The binder covers a face of the target built from two helical stretches and a nearby loop and tail. Arg10, Ala11, Ala14, Lys15 and Lys18 lie on one helix, and Arg45, Leu46 and Thr49 on the other. Gly50 and Leu51 follow in a loop, and the segment from Ala66 to Ala76 closes the edge. The surface is mostly basic, with small greasy patches between the charges. The target is a helix-turn-helix type 11 domain-containing protein from Boseongicola aestuarii, and domains of this fold commonly bind DNA.

Every structure and every outcome here was computed, not measured at the bench. The binder is a nanobody, numbered sequentially along the chain shown. Its starting design had no reliably modelled position on the target.

Target sequence: MSNTKPQSKRAQLAKMIKRKSGATVETLQDHLGWQPHTIRAEISRLRRTGLVVTCTAAARGSVYKAQVHAMAGVDA

Starting binder sequence: DVQLQESGGGLVQAGGSLRLSCAASGSISDFFILGWWRQAPGKEREFVARIFDGDDTLLADSVKGRFTISIDSAENTLALQMNRLKPEDTAVYYCFAVDDDDYWGQGTQVTVSS

### Ile33Tyr + Asp100Tyr

The affinity of the Ile33Tyr + Asp100Tyr candidate for the target was estimated to be lower than that of the template, here the starting design, which was kept. Residue 33 is in CDR1 and residue 100 in CDR3. Neither the old side chains nor the new ones could be placed with confidence, so the contacts gave no reason for the loss. The changes were made together, and their effects cannot be separated.

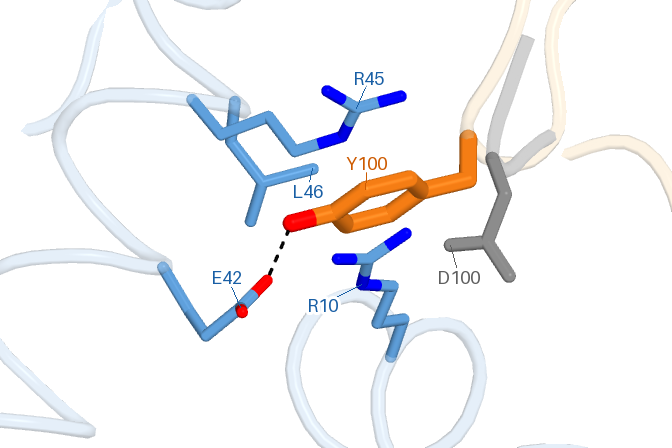
Close-up of the binder change Asp100Tyr, with the old side chain gray, the new one orange and target residues Arg10, Glu42, Arg45 and Leu46 blue; the old binder is laid onto the new pose. Throughout, dashed lines are the polar contacts of just the one model drawn; the text counts only contacts that most of the models share.

### Phe52Trp

The binder bearing Phe52Trp was predicted to outperform the template, and it became the new one. Position 52 is in CDR2. Phe52 had no dependable contacts to compare, but Trp52 was modelled against Ala14, Lys18, Leu51, Ala66 and Val68 of the target. Its large aromatic surface probably suits this mostly nonpolar patch, where it can cover several small residues at once.

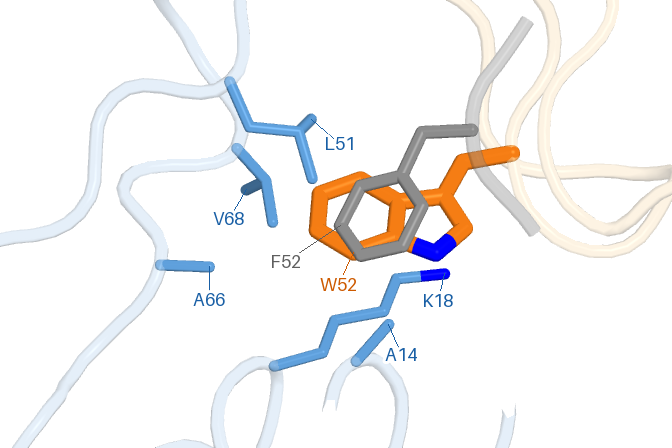
Close-up of the binder change Phe52Trp, with target residues Ala14, Lys18, Leu51, Ala66 and Val68.

### Gly54Asp + Asp100Glu

With Gly54Asp + Asp100Glu, the binder was expected to bind more tightly, and both changes were carried forward. In CDR2, neither Gly54 nor Asp54 held a steady contact. In CDR3, Asp100 had hydrogen-bonded to the target's Ser8 and, through its backbone, to Arg10 and Arg45; Glu100 was left resting against Ser8. Those contacts do not explain the gain. An added acidic group near a basic surface may have helped, but the pair does not show which change mattered.

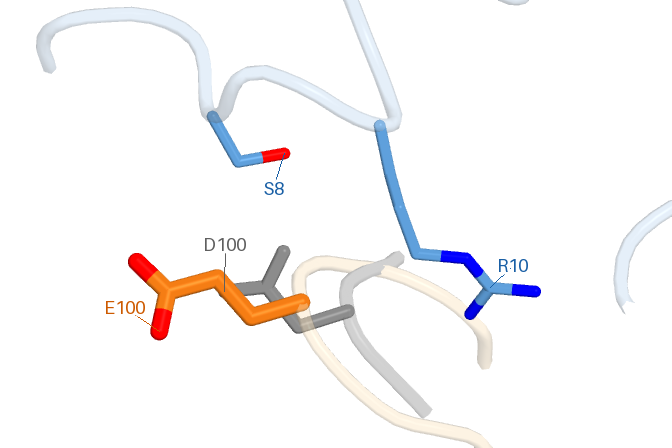
Close-up of the binder change Asp100Glu, with target residues Ser8 and Arg10.

### Thr57Val + Leu58Tyr

I'd call Thr57Val + Leu58Tyr a predicted loser for binding the target, and the template stayed as it was. Both positions are in CDR2. Residue 57 had no steady contact before or after. Leu58 touched His69, Ala70 and Met71 of the target, and Tyr58 touched the same three, while the binder's Asp56 gained contact with Val68. Nothing in this list accounts for the drop, and the two changes were not separated.

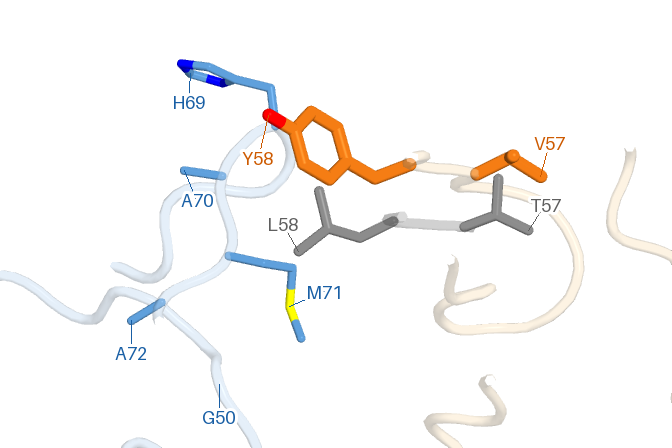
Close-up of the binder changes Thr57Val and Leu58Tyr, with target residues Gly50, His69, Ala70, Met71 and Ala72.

### Phe96Leu + Asp99Gly

Checked in silico, Phe96Leu + Asp99Gly looked like a large binder upgrade, and the pair entered the template. Both residues are in CDR3. Leu96 kept Phe96's contact with the target's Thr49. Asp99 had formed a salt bridge with Lys5 and a hydrogen bond to Ser8; Gly99 lost both but kept its backbone hydrogen bond to Arg10. The binder's Trp37 gained contact with Gly50, while Asp30 moved off Lys5. The smaller side chains may have let the loop fit better, though that is a guess and the credit is shared.

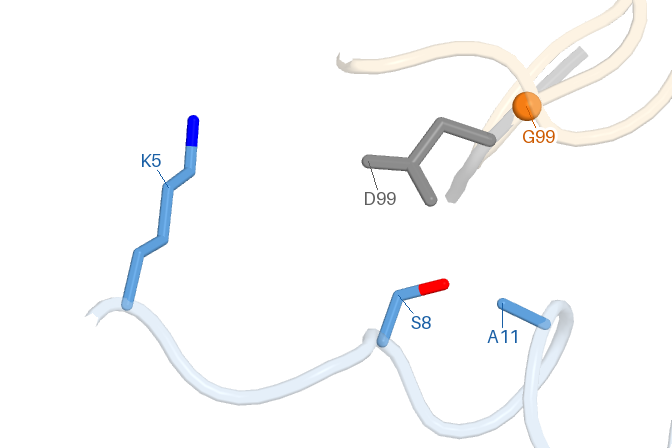
Close-up of the binder change Asp99Gly, with target residues Lys5, Ser8 and Ala11.

### Leu58Glu + Glu100Asp

The Leu58Glu + Glu100Asp substitution was predicted to reduce affinity for the target by a large margin, and the template was kept. Leu58 had lain against His69 and Ala70; Glu58 met Val68 and His69 instead. Glu100 had touched Ser8 and made a backbone hydrogen bond to Arg45, whereas Asp100 had only faint contacts there. The pose moved, costing Trp37 its places on Ala72 and Val74, although Asp54 gained a salt bridge with Lys18. A charge replacing a greasy side chain at 58 may have contributed, but the pair leaves this open.

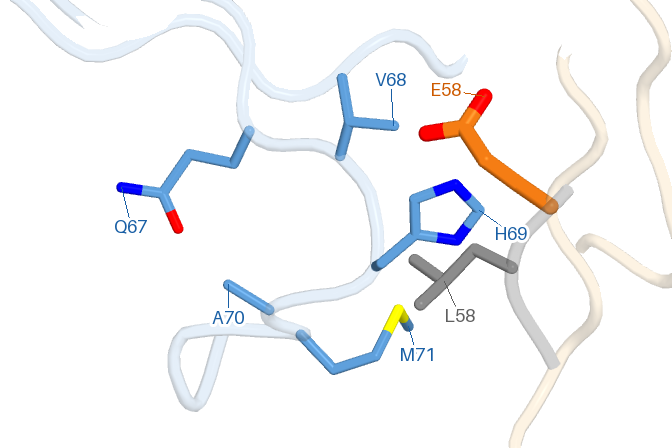
Close-up of the binder change Leu58Glu, with target residues Gln67, Val68, His69, Ala70 and Met71.

### Arg50Leu + Leu58Ile

The affinity of the Arg50Leu + Leu58Ile candidate was estimated to be lower than that of the template, which remained in place. The side chain of Arg50, in CDR2, had hydrogen-bonded to the backbone of the target's Val68 and rested on Met71. Leu50 turned to Gly50 and Leu51 of the target, and Ile58 kept only slight contact with Leu51 and Gln67. The whole pose shifted, and Trp37 left Ala72 and Val74 for Thr49. Leucine cannot replace arginine's side-chain hydrogen bond, a likely part of the loss, but neither change was isolated.

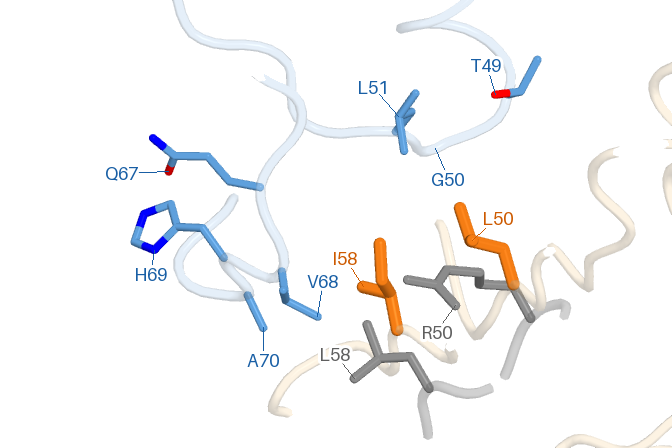
Close-up of the binder changes Arg50Leu and Leu58Ile, with target residues Thr49, Gly50, Leu51, Gln67, Val68, His69 and Ala70.

### Arg50Ile + Asp101Gln

The binder bearing Arg50Ile + Asp101Gln was predicted to underperform the template badly, and neither change was kept. Ile50 lost the hydrogen bond to Val68's backbone and the contact with Met71, settling on Leu51. In CDR3, Asp101 had formed a salt bridge with the target's Arg45; Gln101 grazed Arg10 instead. The pose shifted here too. Glutamine is uncharged and cannot make that salt bridge, which plausibly added to the damage, though this pair alone could not show how much.

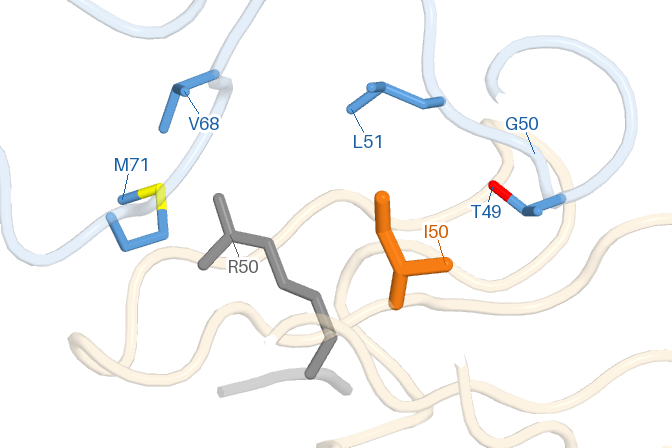
Close-up of the binder change Arg50Ile, with target residues Thr49, Gly50, Leu51, Val68 and Met71.

### Asp56Lys + Glu100Trp

With Asp56Lys + Glu100Trp, the binder was expected to bind far less tightly, so the template was retained. Asp56, in CDR2, had paired with the target's Lys18 through a salt bridge, and Glu100 had sat by Ser8 with its backbone bonded to Arg45. The candidate had no dependable pose, so its new contacts could not be read. Lysine at 56 would bring a positive charge toward another one, a probable handicap, but the share due to Trp100 is unknown.

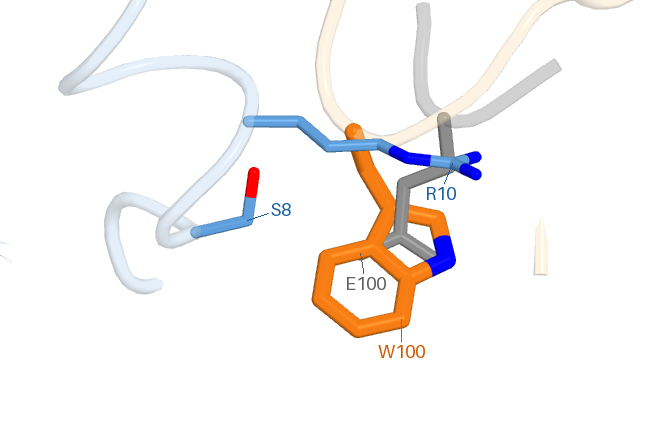
Close-up of the binder change Glu100Trp, with target residues Ser8 and Arg10.

### Leu58Phe

I'd call Leu58Phe a predicted loser for binding the target, and Leu58 stayed in the template. Phe58 kept the contacts with His69 and Ala70 and added Met71. Arg50 gained a side-chain hydrogen bond to Ala70's backbone but moved off Met71, and Trp37 lost Ala72 and Val74. With only one change made, the loss belongs to position 58. The bulkier ring may have disturbed its neighbors, since its own contacts did not shrink.

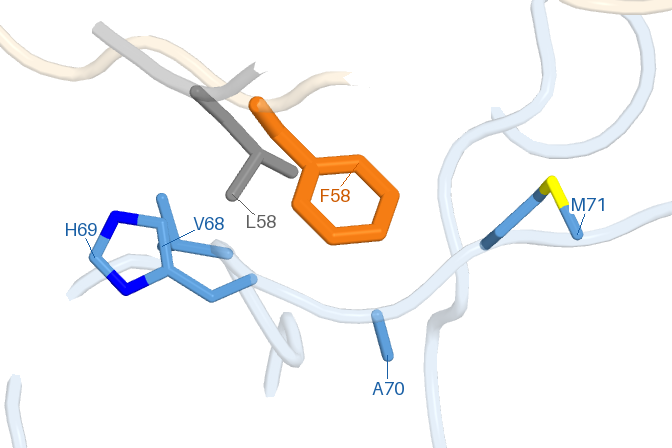
Close-up of the binder change Leu58Phe, with target residues Val68, His69, Ala70 and Met71.

### Val98Asp + Glu100Tyr

Checked in silico, Val98Asp + Glu100Tyr looked like a severe binder downgrade, and the template did not change. In CDR3, Val98 had lain against the target's Thr49, beside the contacts of Glu100 with Ser8 and Arg45. No trustworthy pose was found for the candidate. Asp98 put a charge where a small nonpolar side chain had been, and Tyr100 removed an acid from a basic area. Either could have hurt, and the pair does not say which did.

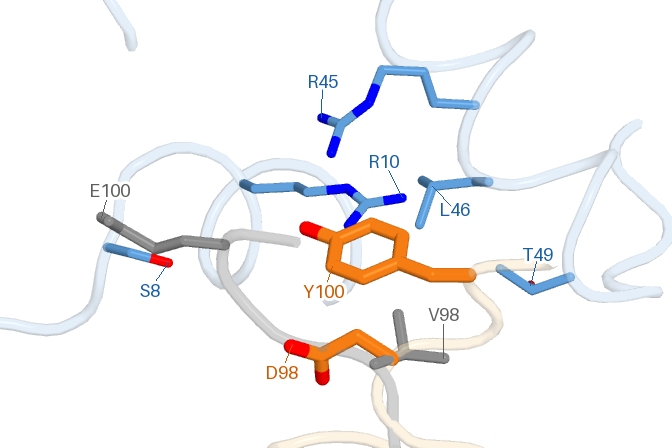
Close-up of the binder changes Val98Asp and Glu100Tyr, with target residues Ser8, Arg10, Arg45, Leu46 and Thr49; the variant is laid onto the earlier design's pose.

### Asp102Tyr

The Asp102Tyr substitution was predicted to reduce affinity for the target strongly, and Asp102 was retained. This CDR3 residue had formed a salt bridge with the target's Arg10 while also touching Thr49. Tyr102 still touched Thr49 and gained a hydrogen bond to Arg48, but the salt bridge was gone, as was Glu100's backbone hydrogen bond to Arg45. Because the change was made alone, the loss can be assigned to it. Removing a negative charge beside arginine is the likeliest reason.

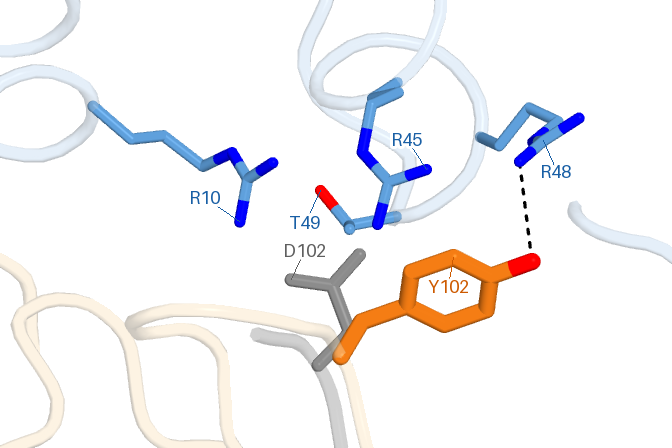
Close-up of the binder change Asp102Tyr, with target residues Arg10, Arg45, Arg48 and Thr49.

### Leu58Gln + Glu100Ala

The affinity of the Leu58Gln + Glu100Ala candidate was estimated to be much lower than that of the template, which carried on unchanged. Gln58 kept His69 but lost Ala70. Ala100 had only traces of contact with Ser8 and Arg10, and the backbone bond to Arg45 disappeared. In the shifted pose, Trp37 lost Ala72 and Val74, while Asp55 gained a salt bridge with Lys18. Polar glutamine probably suits the spot at 58 less well than leucine, but the loss of Glu100's charge is confounded with it.

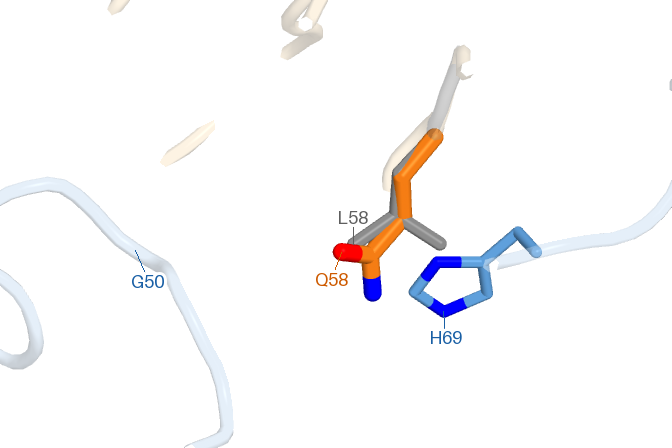
Close-up of the binder change Leu58Gln, with target residues Gly50 and His69; the old binder is laid onto the new pose.

### Trp52Ile + Asp56Gln

The binder bearing Trp52Ile + Asp56Gln was predicted to fall far short of the template, and both original residues were kept. Trp52 had covered Ala14, Lys18, Leu51, Ala66 and Val68, and Asp56 had paired with Lys18. With both replaced, no reliable pose remained. Isoleucine offers much less surface than tryptophan, and glutamine has no charge to offer Lys18. Both are reasonable causes, but they cannot be weighed separately.

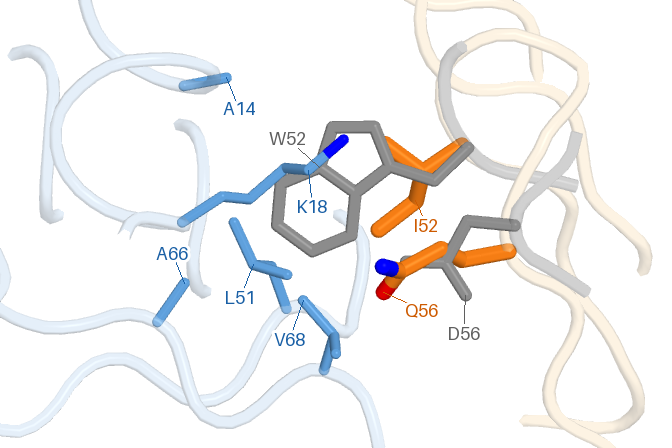
Close-up of the binder changes Trp52Ile and Asp56Gln, with target residues Ala14, Lys18, Leu51, Ala66 and Val68.

### Trp52Tyr + Leu96Thr

With Trp52Tyr + Leu96Thr, the binder was expected to bind much less tightly, and the template held. Tyr52 is aromatic but smaller and more polar than Trp52, and Thr96 is more polar than the Leu96 that had rested on the target's Thr49. No confident placement was available for either new side chain. Reduced nonpolar cover is a plausible explanation, with the blame undivided.

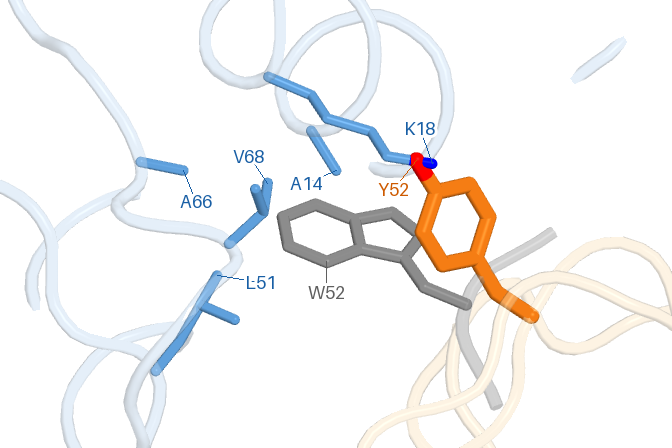
Close-up of the binder change Trp52Tyr, with target residues Ala14, Lys18, Leu51, Ala66 and Val68; the variant is laid onto the earlier design's pose.

### Asp56Lys

I'd call Asp56Lys on its own a predicted loser for binding the target, and Asp56 was kept. The salt bridge with Lys18 vanished, leaving Lys56 with a slight touch on His69, while Leu58 gained contact with Met71. Swapping an acid for a base opposite a lysine turns attraction into likely repulsion. The loss was plain, but smaller than when Glu100Trp came along with it.

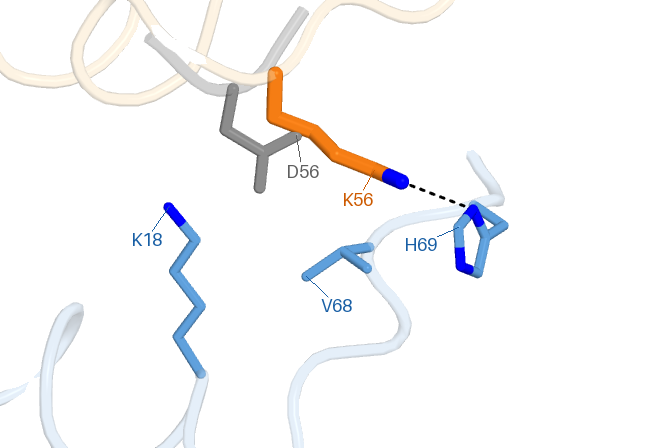
Close-up of the binder change Asp56Lys, with target residues Lys18, Val68 and His69.

### Arg50Asp + Gly99Arg

Checked in silico, Arg50Asp + Gly99Arg looked like a steep binder downgrade, and the template was left alone. Arg50 had held Val68's backbone and touched Met71; Gly99 had bonded to Arg10 through its own backbone. The candidate gave no dependable pose. Arg99 would add positive charge close to the target's Arg10, a likely penalty, but the effect of Asp50 is mixed in with it.

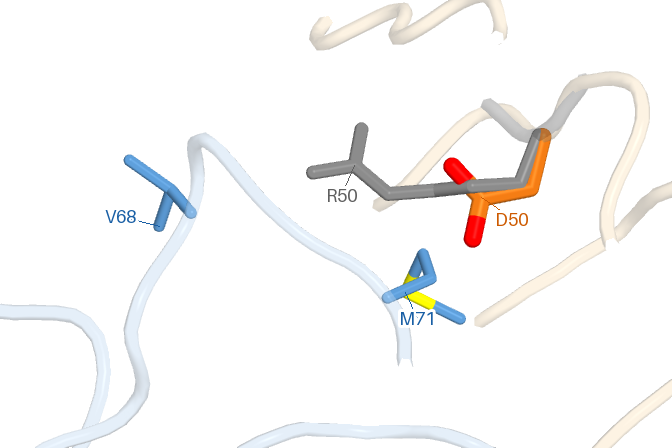
Close-up of the binder change Arg50Asp, with target residues Val68 and Met71; the variant is laid onto the earlier design's pose.

### Arg50Ile

The Arg50Ile substitution, made alone, was predicted to reduce affinity for the target, and Arg50 stayed. Ile50 again gave up Val68's backbone and Met71 for Leu51. The pose shifted, with Trp37 moving from Ala72 and Val74 toward Arg48 and Thr49. The missing side-chain hydrogen bond is a probable cause. The drop was smaller than with Asp101Gln added, which suggests that losing Asp101 does harm of its own.

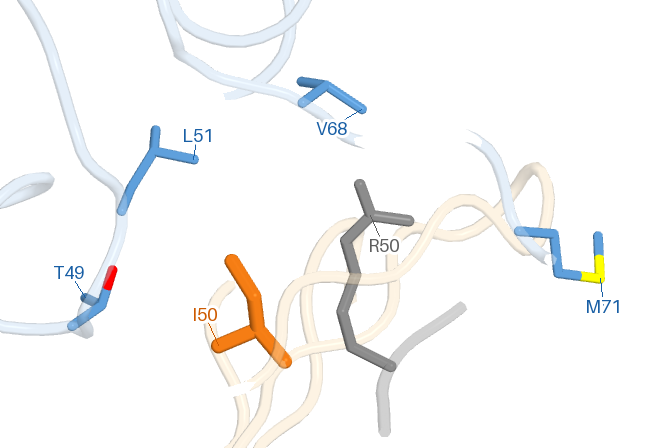
Close-up of the binder change Arg50Ile, with target residues Thr49, Leu51, Val68 and Met71.

### Arg50Met + Trp52Gln

The affinity of the Arg50Met + Trp52Gln candidate was estimated to be far lower than that of the template, which was kept. Met50 sat on Gly50 and Leu51 of the target, without Arg50's hydrogen bond to Val68. Gln52 held only Lys18 out of the five residues Trp52 had covered. The pose shifted, and Trp37 lost Gly50, Ala72 and Val74. The shrunken nonpolar contact at 52 probably mattered, though Arg50Met shares the blame.

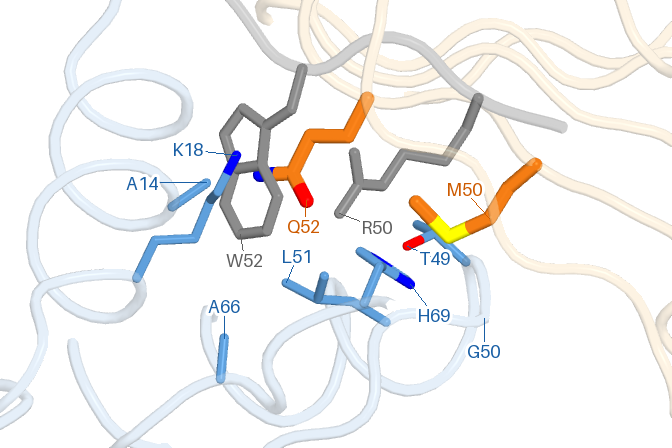
Close-up of the binder changes Arg50Met and Trp52Gln, with target residues Ala14, Lys18, Thr49, Gly50, Leu51, Ala66 and His69.

### The resulting design

The best design overall was the one carrying Phe52Trp, Gly54Asp, Phe96Leu, Asp99Gly and Asp100Glu. It was predicted to bind far better than the start, with a moderately confident interface.

Final binder sequence: DVQLQESGGGLVQAGGSLRLSCAASGSISDFFILGWWRQAPGKEREFVARIWDDDDTLLADSVKGRFTISIDSAENTLALQMNRLKPEDTAVYYCLAVGEDDYWGQGTQVTVSS

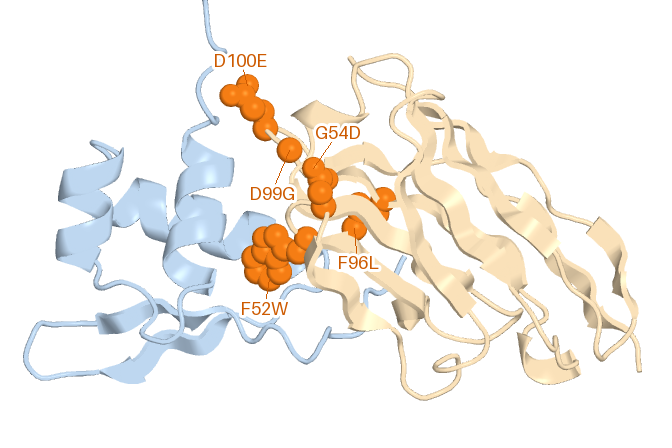
The whole final complex, with the target pale blue, the binder pale orange and the side chains that differ from the start shown as orange spheres.

### What this target wants from a binder

The predictions favor a broad aromatic anchor at 52, ringed by acids. Trp52 beat phenylalanine in a clean comparison; isoleucine, tyrosine and glutamine also fell short, though always beside another change. Leucine is favored at 58: phenylalanine lost on its own, and tyrosine, isoleucine, glutamine and glutamate lost in pairs. Arg50 appears to earn its place by holding Val68's backbone, since isoleucine alone was worse.

Acids suit the basic stretches. Asp56 facing Lys18 and Asp102 facing Arg10 are each supported by a single change, and Asp101 facing Arg45 by a less direct comparison. Glu100 is favored too, but every test there came with a second change. Small or nonpolar residues at 96, 98 and 99 look sensible on equally shared evidence.

The modelled contacts of Asp30 with Lys5 and Asp53 with Lys18 were never tested by changing those residues. Glu44 sits near the target's Asp75, a like-charge pairing that might be worth relieving. The predictions advise against placing a base opposite Lys18, removing the acids that face arginines, or trimming Trp52. They also warn that new contacts can mislead: several candidates gained some and still ranked lower.